Student: The target is a bacterial mRNA interferase, with this sequence: MTHGEIWTIDFGQPVGSLPSKIRPVVVMQNDLLGIKDLNTVVVIPFTSNLDRADFEPNILIEKEETGLSKDSVAVIHLIGAVNKFCLEKKVSRLSEENYQKLVEAVVKLVANE

The starting minibinder is: MSIFRRLYRIKRRFFRALVREYRRKLAAKAAGEGDDDDDEDLANLLDDIEMAGDFLAPHLEFMEQQGGEDEDEDEDED

Predicted complex (target, then binder):
Amino acid sequence: MTHGEIWTIDFGQPVGSLPSKIRPVVVMQNDLLGIKDLNTVVVIPFTSNLDRADFEPNILIEKEETGLSKDSVAVIHLIGAVNKFCLEKKVSRLSEENYQKLVEAVVKLVANE
Amino acid sequence: MSIFRRLYRIKRRFFRALVREYRRKLAAKAAGEGDDDDDEDLANLLDDIEMAGDFLAPHLEFMEQQGGEDEDEDEDED
Repeated sequence: MTHGEIWTIDFGQPVGSLPSKIRPVVVMQNDLLGIKDLNTVVVIPFTSNLDRADFEPNILIEKEETGLSKDSVAVIHLIGAVNKFCLEKKVSRLSEENYQKLVEAVVKLVANE
Repeated sequence: MSIFRRLYRIKRRFFRALVREYRRKLAAKAAGEGDDDDDEDLANLLDDIEMAGDFLAPHLEFMEQQGGEDEDEDEDED
């Protein structure tokens, strides 16, 4: 998996009848920097609840650019590492332009300047 | 303050805001002030709460291992 790829993720395991939530995420990790054999990857989740775009620095990206069924908001402040095993299906890959917007949003979130 | 603790506070604030919004809509529906779309809105809010919780959980585990308490976190948000 490479930067800007959009995957579905499944955090849960099906114990009993509780369904796992399947969510789209974008890969924010450059594998060239991960010289170690890491079992985790950094991702940002999407939500189709567009009200989340009001929570800066979240970014709305249209379905034509994500390959998802609905326009979606990348929820920047939920950026985090997940186990690569949880990534199930590659959906698409963001353009470099849209990926760069996400990188800039992450920098804005963490640079505190 | 570390980036990890700052991200924790941001994620926790987001999670709490979602729970407040959910509770507010649920109370309005119970008072007969909601409409037919409120069930879908509540479902979408629960979905976002679960998403936020999934990404918040590793921070909570780390904070407990550090022996730190959250009692010194002064957030004036209501």

Where do they meet?

Tutor: Binder helix 1 lies against target H77, L78, L109 and V110. Helix 2 covers a hydrophobic patch around target F11, P45 and V82, and a polar stretch including K21, R23, T47, N49 and R52. Every structure here is computed, as is every verdict on whether a mutation helps binding, so nothing is measured. Mutations are always in the binder, and each design is compared with the working design, the best so far.

Student: What about I10Q/F14R/D48S? I10 touches target H77, and F14 sits against R52, V75, H77 and L78. D48 hydrogen-bonds to target T47 and N49 and forms a salt bridge with R52.

Tutor: It underperforms badly in silico, with no reliable pose. Losing hydrophobic packing and a salt bridge together could explain that.

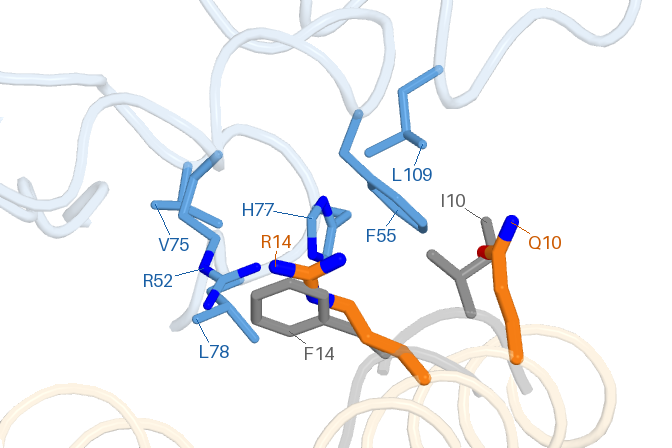
F14R and I10Q laid onto the earlier pose near target R52, H77 and L78, with old side chains gray, new ones orange and target residues blue. Each close-up shows one of several predicted models, with close polar atoms joined by dashes; the description keeps to bonds found in a majority of the models.

Student: And L18Y/D48T/D54M? L18 grazes target R52, D48 pairs with it, and D54 rests on target F11.

Tutor: This underperforms in silico, and its placement is uncertain. Threonine cannot supply D48's charge, though the other mutations may matter too.

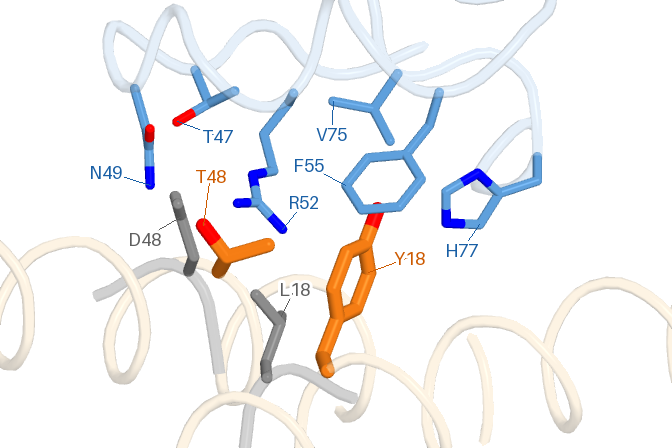
D48T and L18Y near target T47, N49 and R52.

Student: How does L18M/E21K/D47F fare? L18 skims target R52 and E21 has no lasting contact. D47 pairs with target K21, and its backbone hydrogen-bonds to R23.

Tutor: It underperforms by a wide margin in silico. No dependable pose emerges, but phenylalanine seems a poor replacement for an acid facing basic residues.

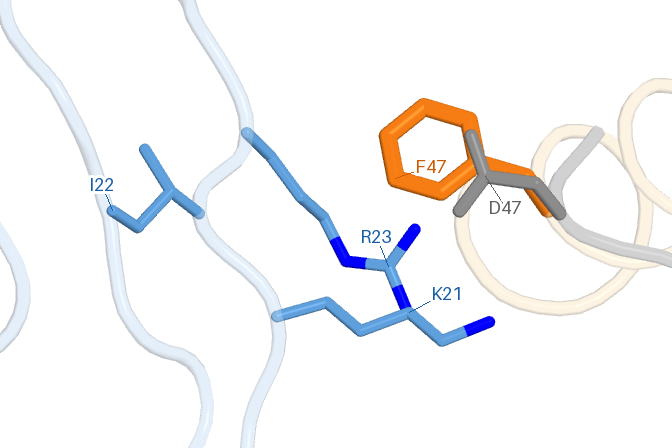
D47F beside target K21 and R23.

Student: Consider R6Y/K11V/M51Y. R6 brushes target L109 and N112. K11 lies on target H77 and L78 and hydrogen-bonds to I79's backbone. M51 nestles among target R23, P45, T47, V75 and L78.

Tutor: In silico it underperforms severely, without a trustworthy pose. A rigid tyrosine may not fit where flexible methionine does, although no mutation is isolated.

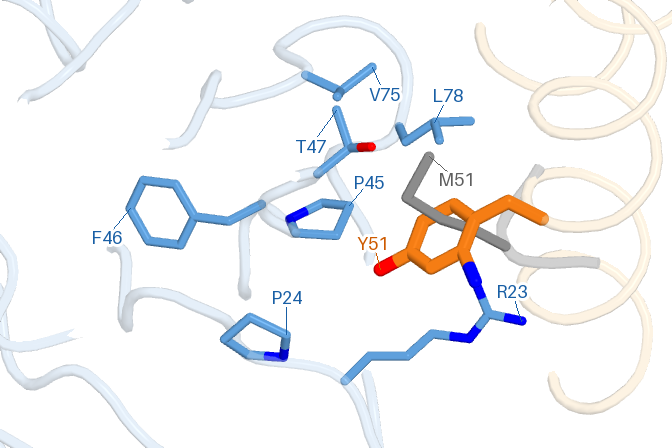
M51Y among target R23, P45, T47 and L78.

Student: What of K11Q/R13F/F14W? K11 and F14 both lean on target H77 and L78, while R13 has no regular partner.

Tutor: It underperforms in silico. Tryptophan might crowd that surface, but the pose is too uncertain to tell.

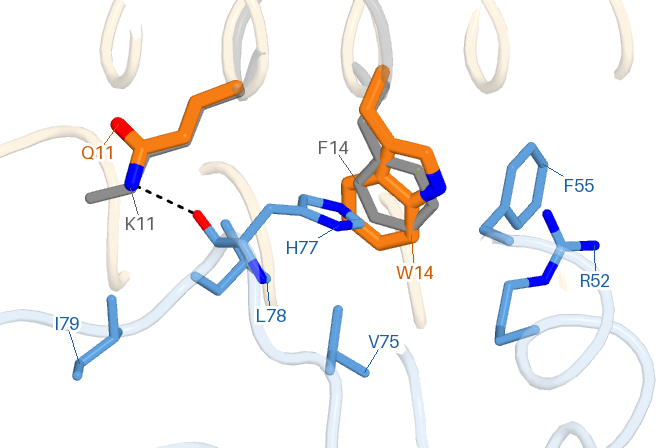
F14W and K11Q near target H77, L78 and I79.

Student: And R6L/Q65R? R6 only skims target L109 and N112, and Q65 makes no stable contact.

Tutor: It holds level in silico, so the starting sequence remains the working design. L6 grazes target L109 and R65 finds no partner, suggesting that neither position contributes much here.

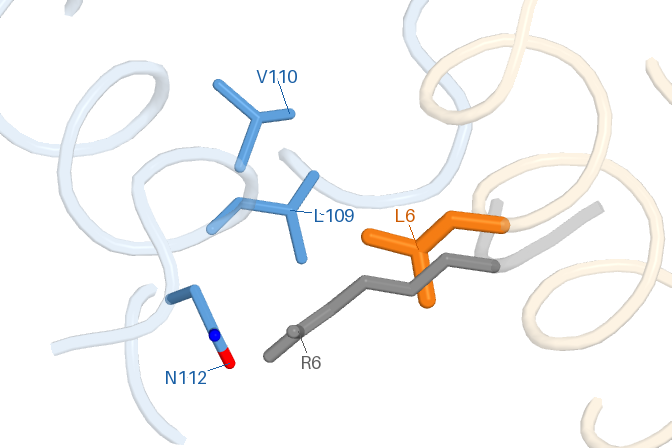
R6L near target L109, V110 and N112.

Student: What happens with E50D/F55M? E50 touches target K21, and binder F55 covers target F11, V43, P45, L78 and V82.

Tutor: The result is a tie in silico, and neither is kept. D50 brushes target R23. M55 covers much the same patch, exchanging V43 for G80, so an aromatic ring appears unnecessary.

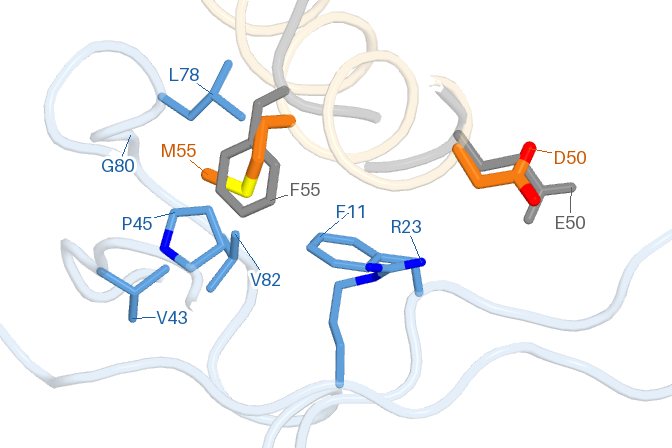
F55M and E50D near target F11, R23, P45 and V82.

Student: How about L18V/D48E/F55Y? L18 and D48 face target R52, and binder F55 fills that hydrophobic patch.

Tutor: It underperforms in silico, leaving no clear pose. Glutamate keeps the charge but may overreach, while tyrosine brings a hydroxyl to a nonpolar surface. Either could be responsible.

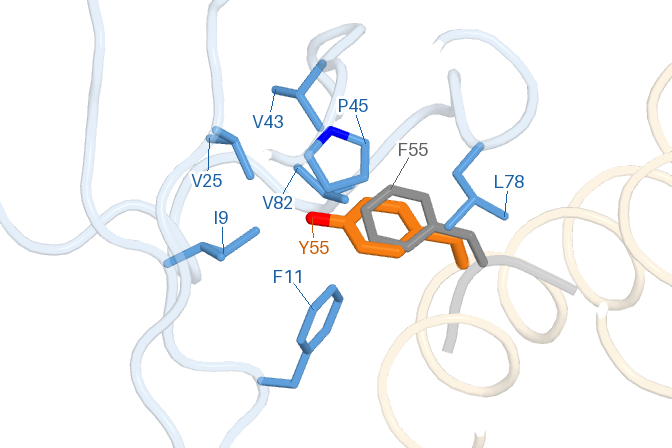
F55Y near target F11, V43, P45 and V82.

Student: Take K11G/D54Q/Q65R. K11 contacts target H77, L78 and I79, D54 lies on target F11, and Q65 has no partner.

Tutor: This outperforms in silico and becomes the working design. Q54 stays on target F11 and adds a hydrogen bond to R23. G11 only grazes target H77 and L78, and R65 remains free. Binder F4, L7 and I10 gain target I35, L33 and E113, respectively, while M51 loses V75 and binder F55 loses L78. Perhaps glycine lets helix 1 settle differently, but the credit cannot be divided.

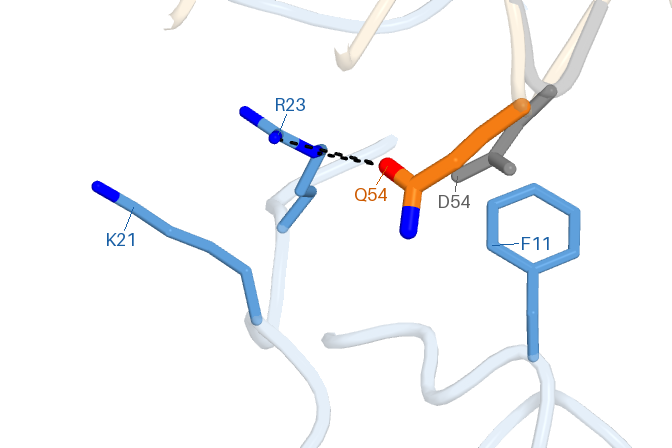
D54Q beside target F11, K21 and R23.

Student: And F4M/F55M? F4 touches target I35, and binder F55 now rests on target F11, R23, V25 and P45.

Tutor: In silico it performs about the same and is set aside. M4 keeps target I35, M55 meets F11, P45, L78 and G80, and M51 loses T47. One hydrophobic side chain apparently substitutes for another.

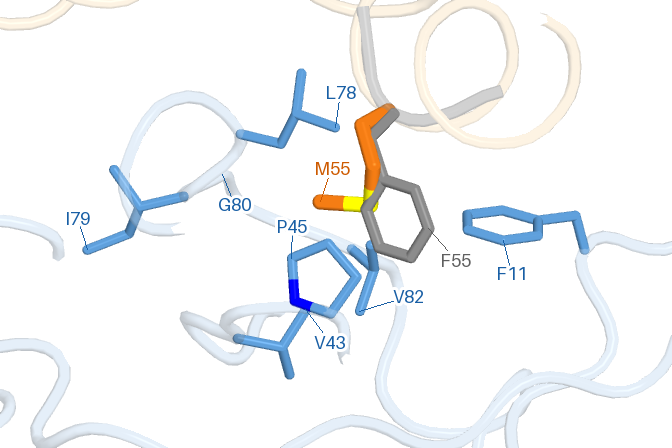
F55M near target F11, P45, L78 and G80.

Student: What about L7I/R23E/F55M? L7 lies on target L33, binder R23 has no steady contact, and binder F55 sits as before.

Tutor: It outperforms in silico, and all three carry forward. I7 adds target I79, E23 stays free, and M55 meets target F11, P45, L78, G80 and V82. Binder N44 hydrogen-bonds to target N49 and L45 reaches R52, though M51 loses T47. Since F55M appears in two ties, the gain may come from I7's packing, the charge reversal or the combination.

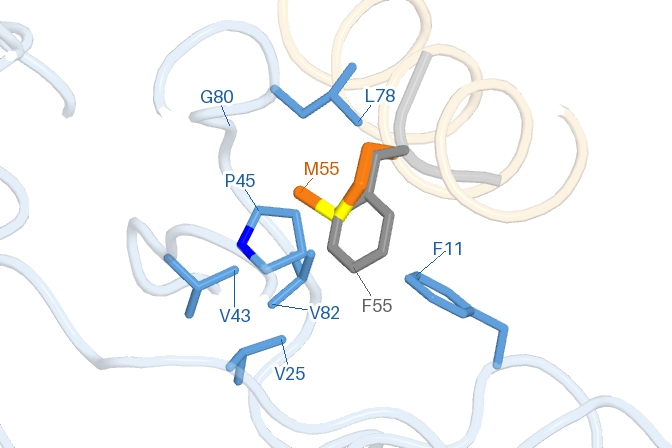
F55M among target F11, P45, L78 and V82.

Student: How does A17K/D47S do? A17 touches the target's F55. D47 forms salt bridges with target K21 and R23, and its backbone hydrogen-bonds to R23.

Tutor: It underperforms in silico. S47 hydrogen-bonds to target R23, but the salt bridges disappear. K17 merely grazes target F55, and binder L18 loses it. New hydrogen bonds from R6 to the backbone of target V110 and E113 seemingly cannot compensate.

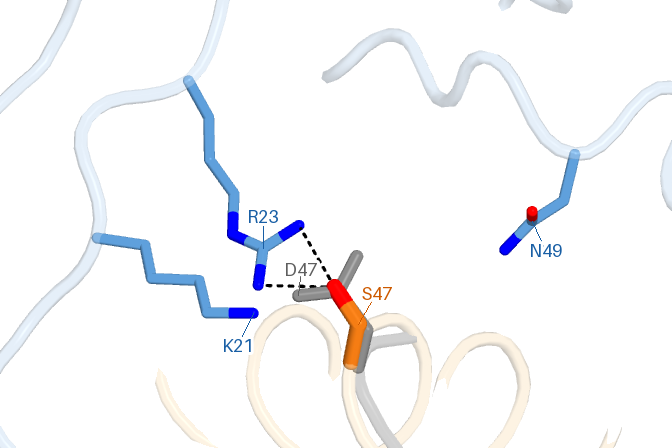
D47S beside target K21, R23 and N49.

Student: And P58A/E69V? P58 sits on target F11, and E69 has no consistent contact.

Tutor: The pair outperforms in silico, giving a new working design. A58 touches target F11 and V82, while V69 has no partner. Binder A17 and L18 leave target F55, and binder D41 moves away from the like-charged target D51. Replacing proline plausibly steadies helix 2, though E69V could contribute.

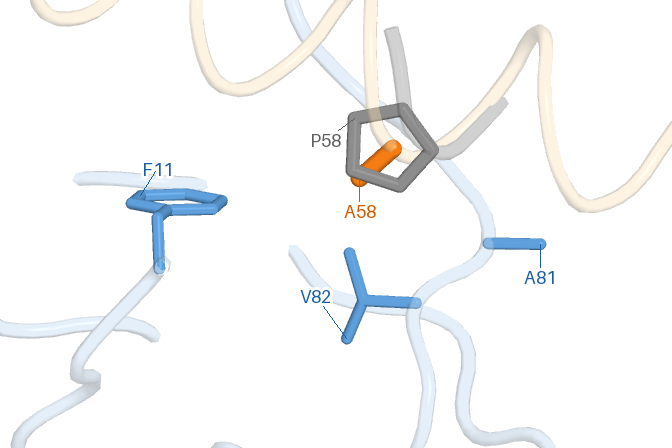
P58A near target F11, A81 and V82.

Student: What of R6H/I10H? R6 lies against target E113, and I10 spans target H77, L109, V110 and E113.

Tutor: This underperforms in silico. H6 touches target V110 and E113 and hydrogen-bonds to V110's backbone. H10 hydrogen-bonds to target L109's backbone but packs only against that residue. Isoleucine's broader coverage may be worth more than these bonds.

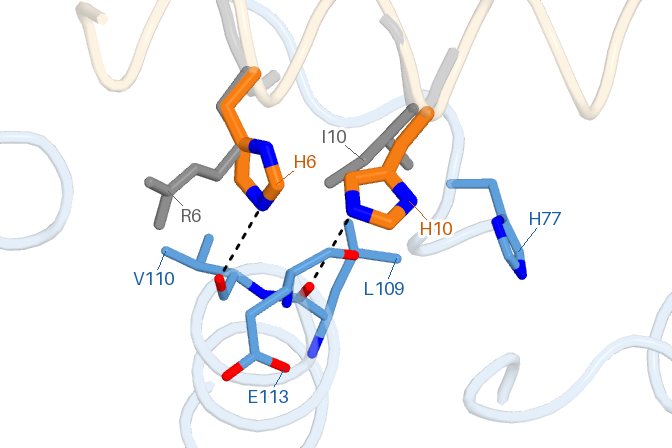
I10H and R6H near target H77, L109, V110 and E113.

Student: Consider R9N/F14T/D47E. R9 brushes target E113, F14 covers target F55, V75, H77 and L78, and D47 touches target K21 and pairs with R23.

Tutor: It comes out even in silico and is not adopted. N9 has no partner, T14 retains target H77 and L78, and E47 forms a salt bridge with target K21. So position 14 can shrink in this setting, and position 47 seems to accept either acid.

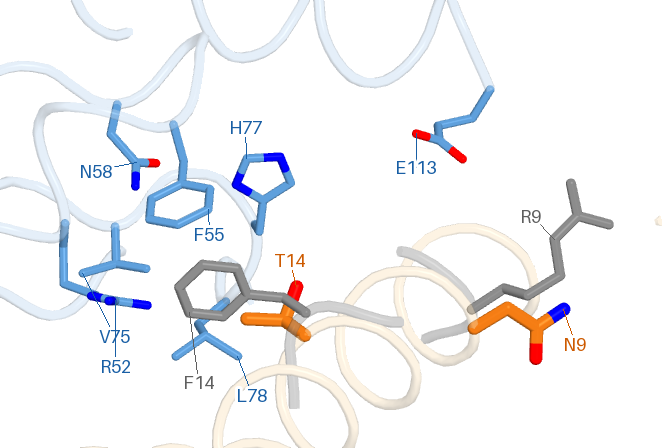
F14T and R9N near target H77, L78 and E113.

Student: And I10T/F14L/D48P? I10 and F14 flank target H77, and D48 holds target T47, N49 and R52.

Tutor: It underperforms heavily in silico, with no credible pose. Proline removes D48's polar bonds and may distort the helix, making it a likely contributor.

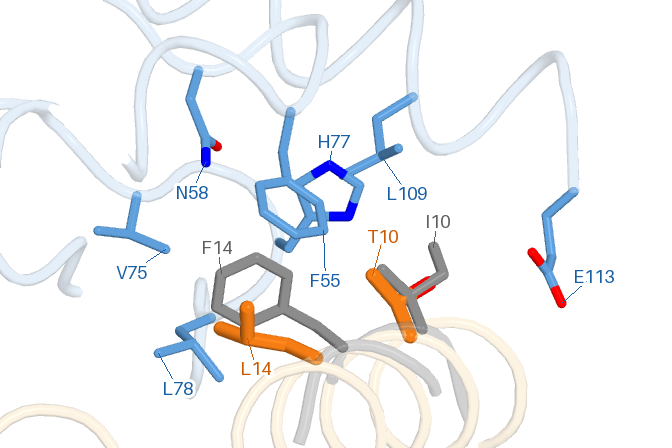
F14L and I10T laid onto the earlier pose near target H77, L78 and L109.

Student: How about I10L/F14H/M51D? I10 and F14 again start beside target H77, and M51 lies on target R23 and P45.

Tutor: In silico this underperforms sharply, and the pose is unresolved. Burying a charge near target P45 could be costly, but the helix 1 mutations may share the blame.

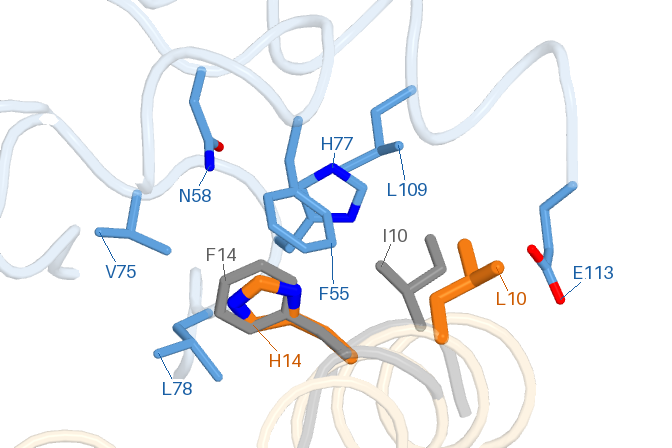
F14H and I10L laid onto the earlier pose near target F55, H77 and L109.

Student: What happens with F4N/R6Y/A58V? F4 covers target L33 and I35, R6 touches E113, and A58 meets F11 and V82.

Tutor: It underperforms greatly in silico. N4 loses its contacts, Y6 shifts to target V110, and V58 keeps alanine's partners. Binder I10 leaves target V110 and E113, and R13 loses its salt bridge to E113. Helix 1 appears less well anchored.

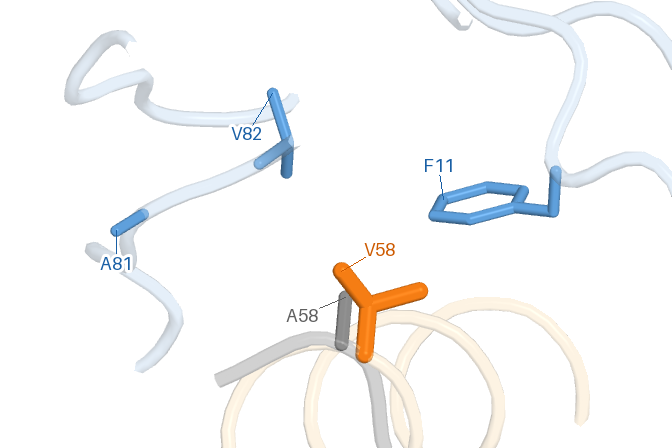
A58V near target F11, A81 and V82.

Student: And R6L/E21Q? R6 rests on target E113, and E21 has no steady partner.

Tutor: It outperforms in silico, so both are kept. L6 stays on target E113, while Q21 and A17 gain target F55. Binder I3 gains target V110 as I10 loses it, F14 reaches R52, and G11 loses a backbone hydrogen bond to H77. R6L features in an earlier tie, which points tentatively to Q21, although the background differs.

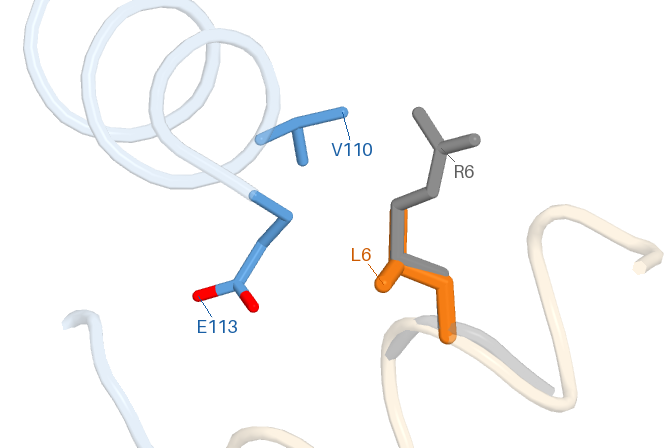
R6L near target V110 and E113.

Student: Which design is best overall?

Tutor: That one, which far outperforms the start in silico and has a confidently predicted interface. It carries R6L/L7I/K11G/E21Q/R23E/D54Q/F55M/P58A/Q65R/E69V: MSIFRLIYRIGRRFFRALVRQYERKLAAKAAGEGDDDDDEDLANLLDDIEMAGQMLAAHLEFMERQGGVDEDEDEDED

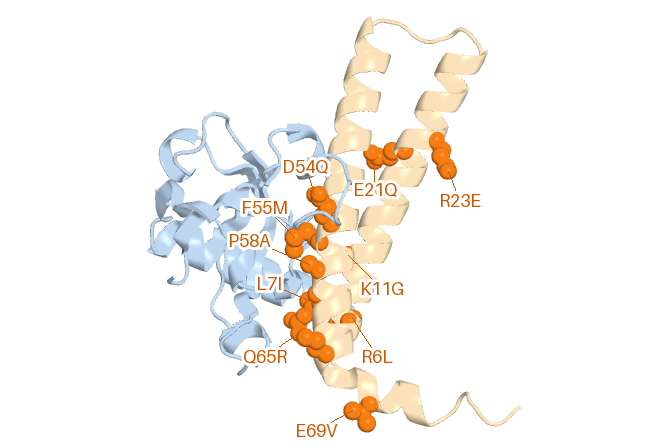
The final complex, target pale blue and binder pale orange, with side chains that differ from the start as orange spheres.

Student: So what does this target want from a binder?

Tutor: On helix 1, the predictions favor a hydrophobic face: F4 and I7 against target L33, and I10 and F14 around target H77. Glycine suits position 11, threonine is tolerated at 14, and A17, L18 and Q21 cover target F55.

On helix 2, they favor an acid at 47 facing target K21 and R23, and aspartate at 48 for target T47, N49 and R52. Methionine at 51 and methionine or phenylalanine at 55 pack against target P45. Q54 bridges target F11 and R23, and alanine at 58 fits against target F11 and V82.

They argue against replacing I10, D48 or M51, removing the charge at 47, or making position 4 polar. Those mutations all come with others, so each warning is an inference, and whether any design really binds is unknown.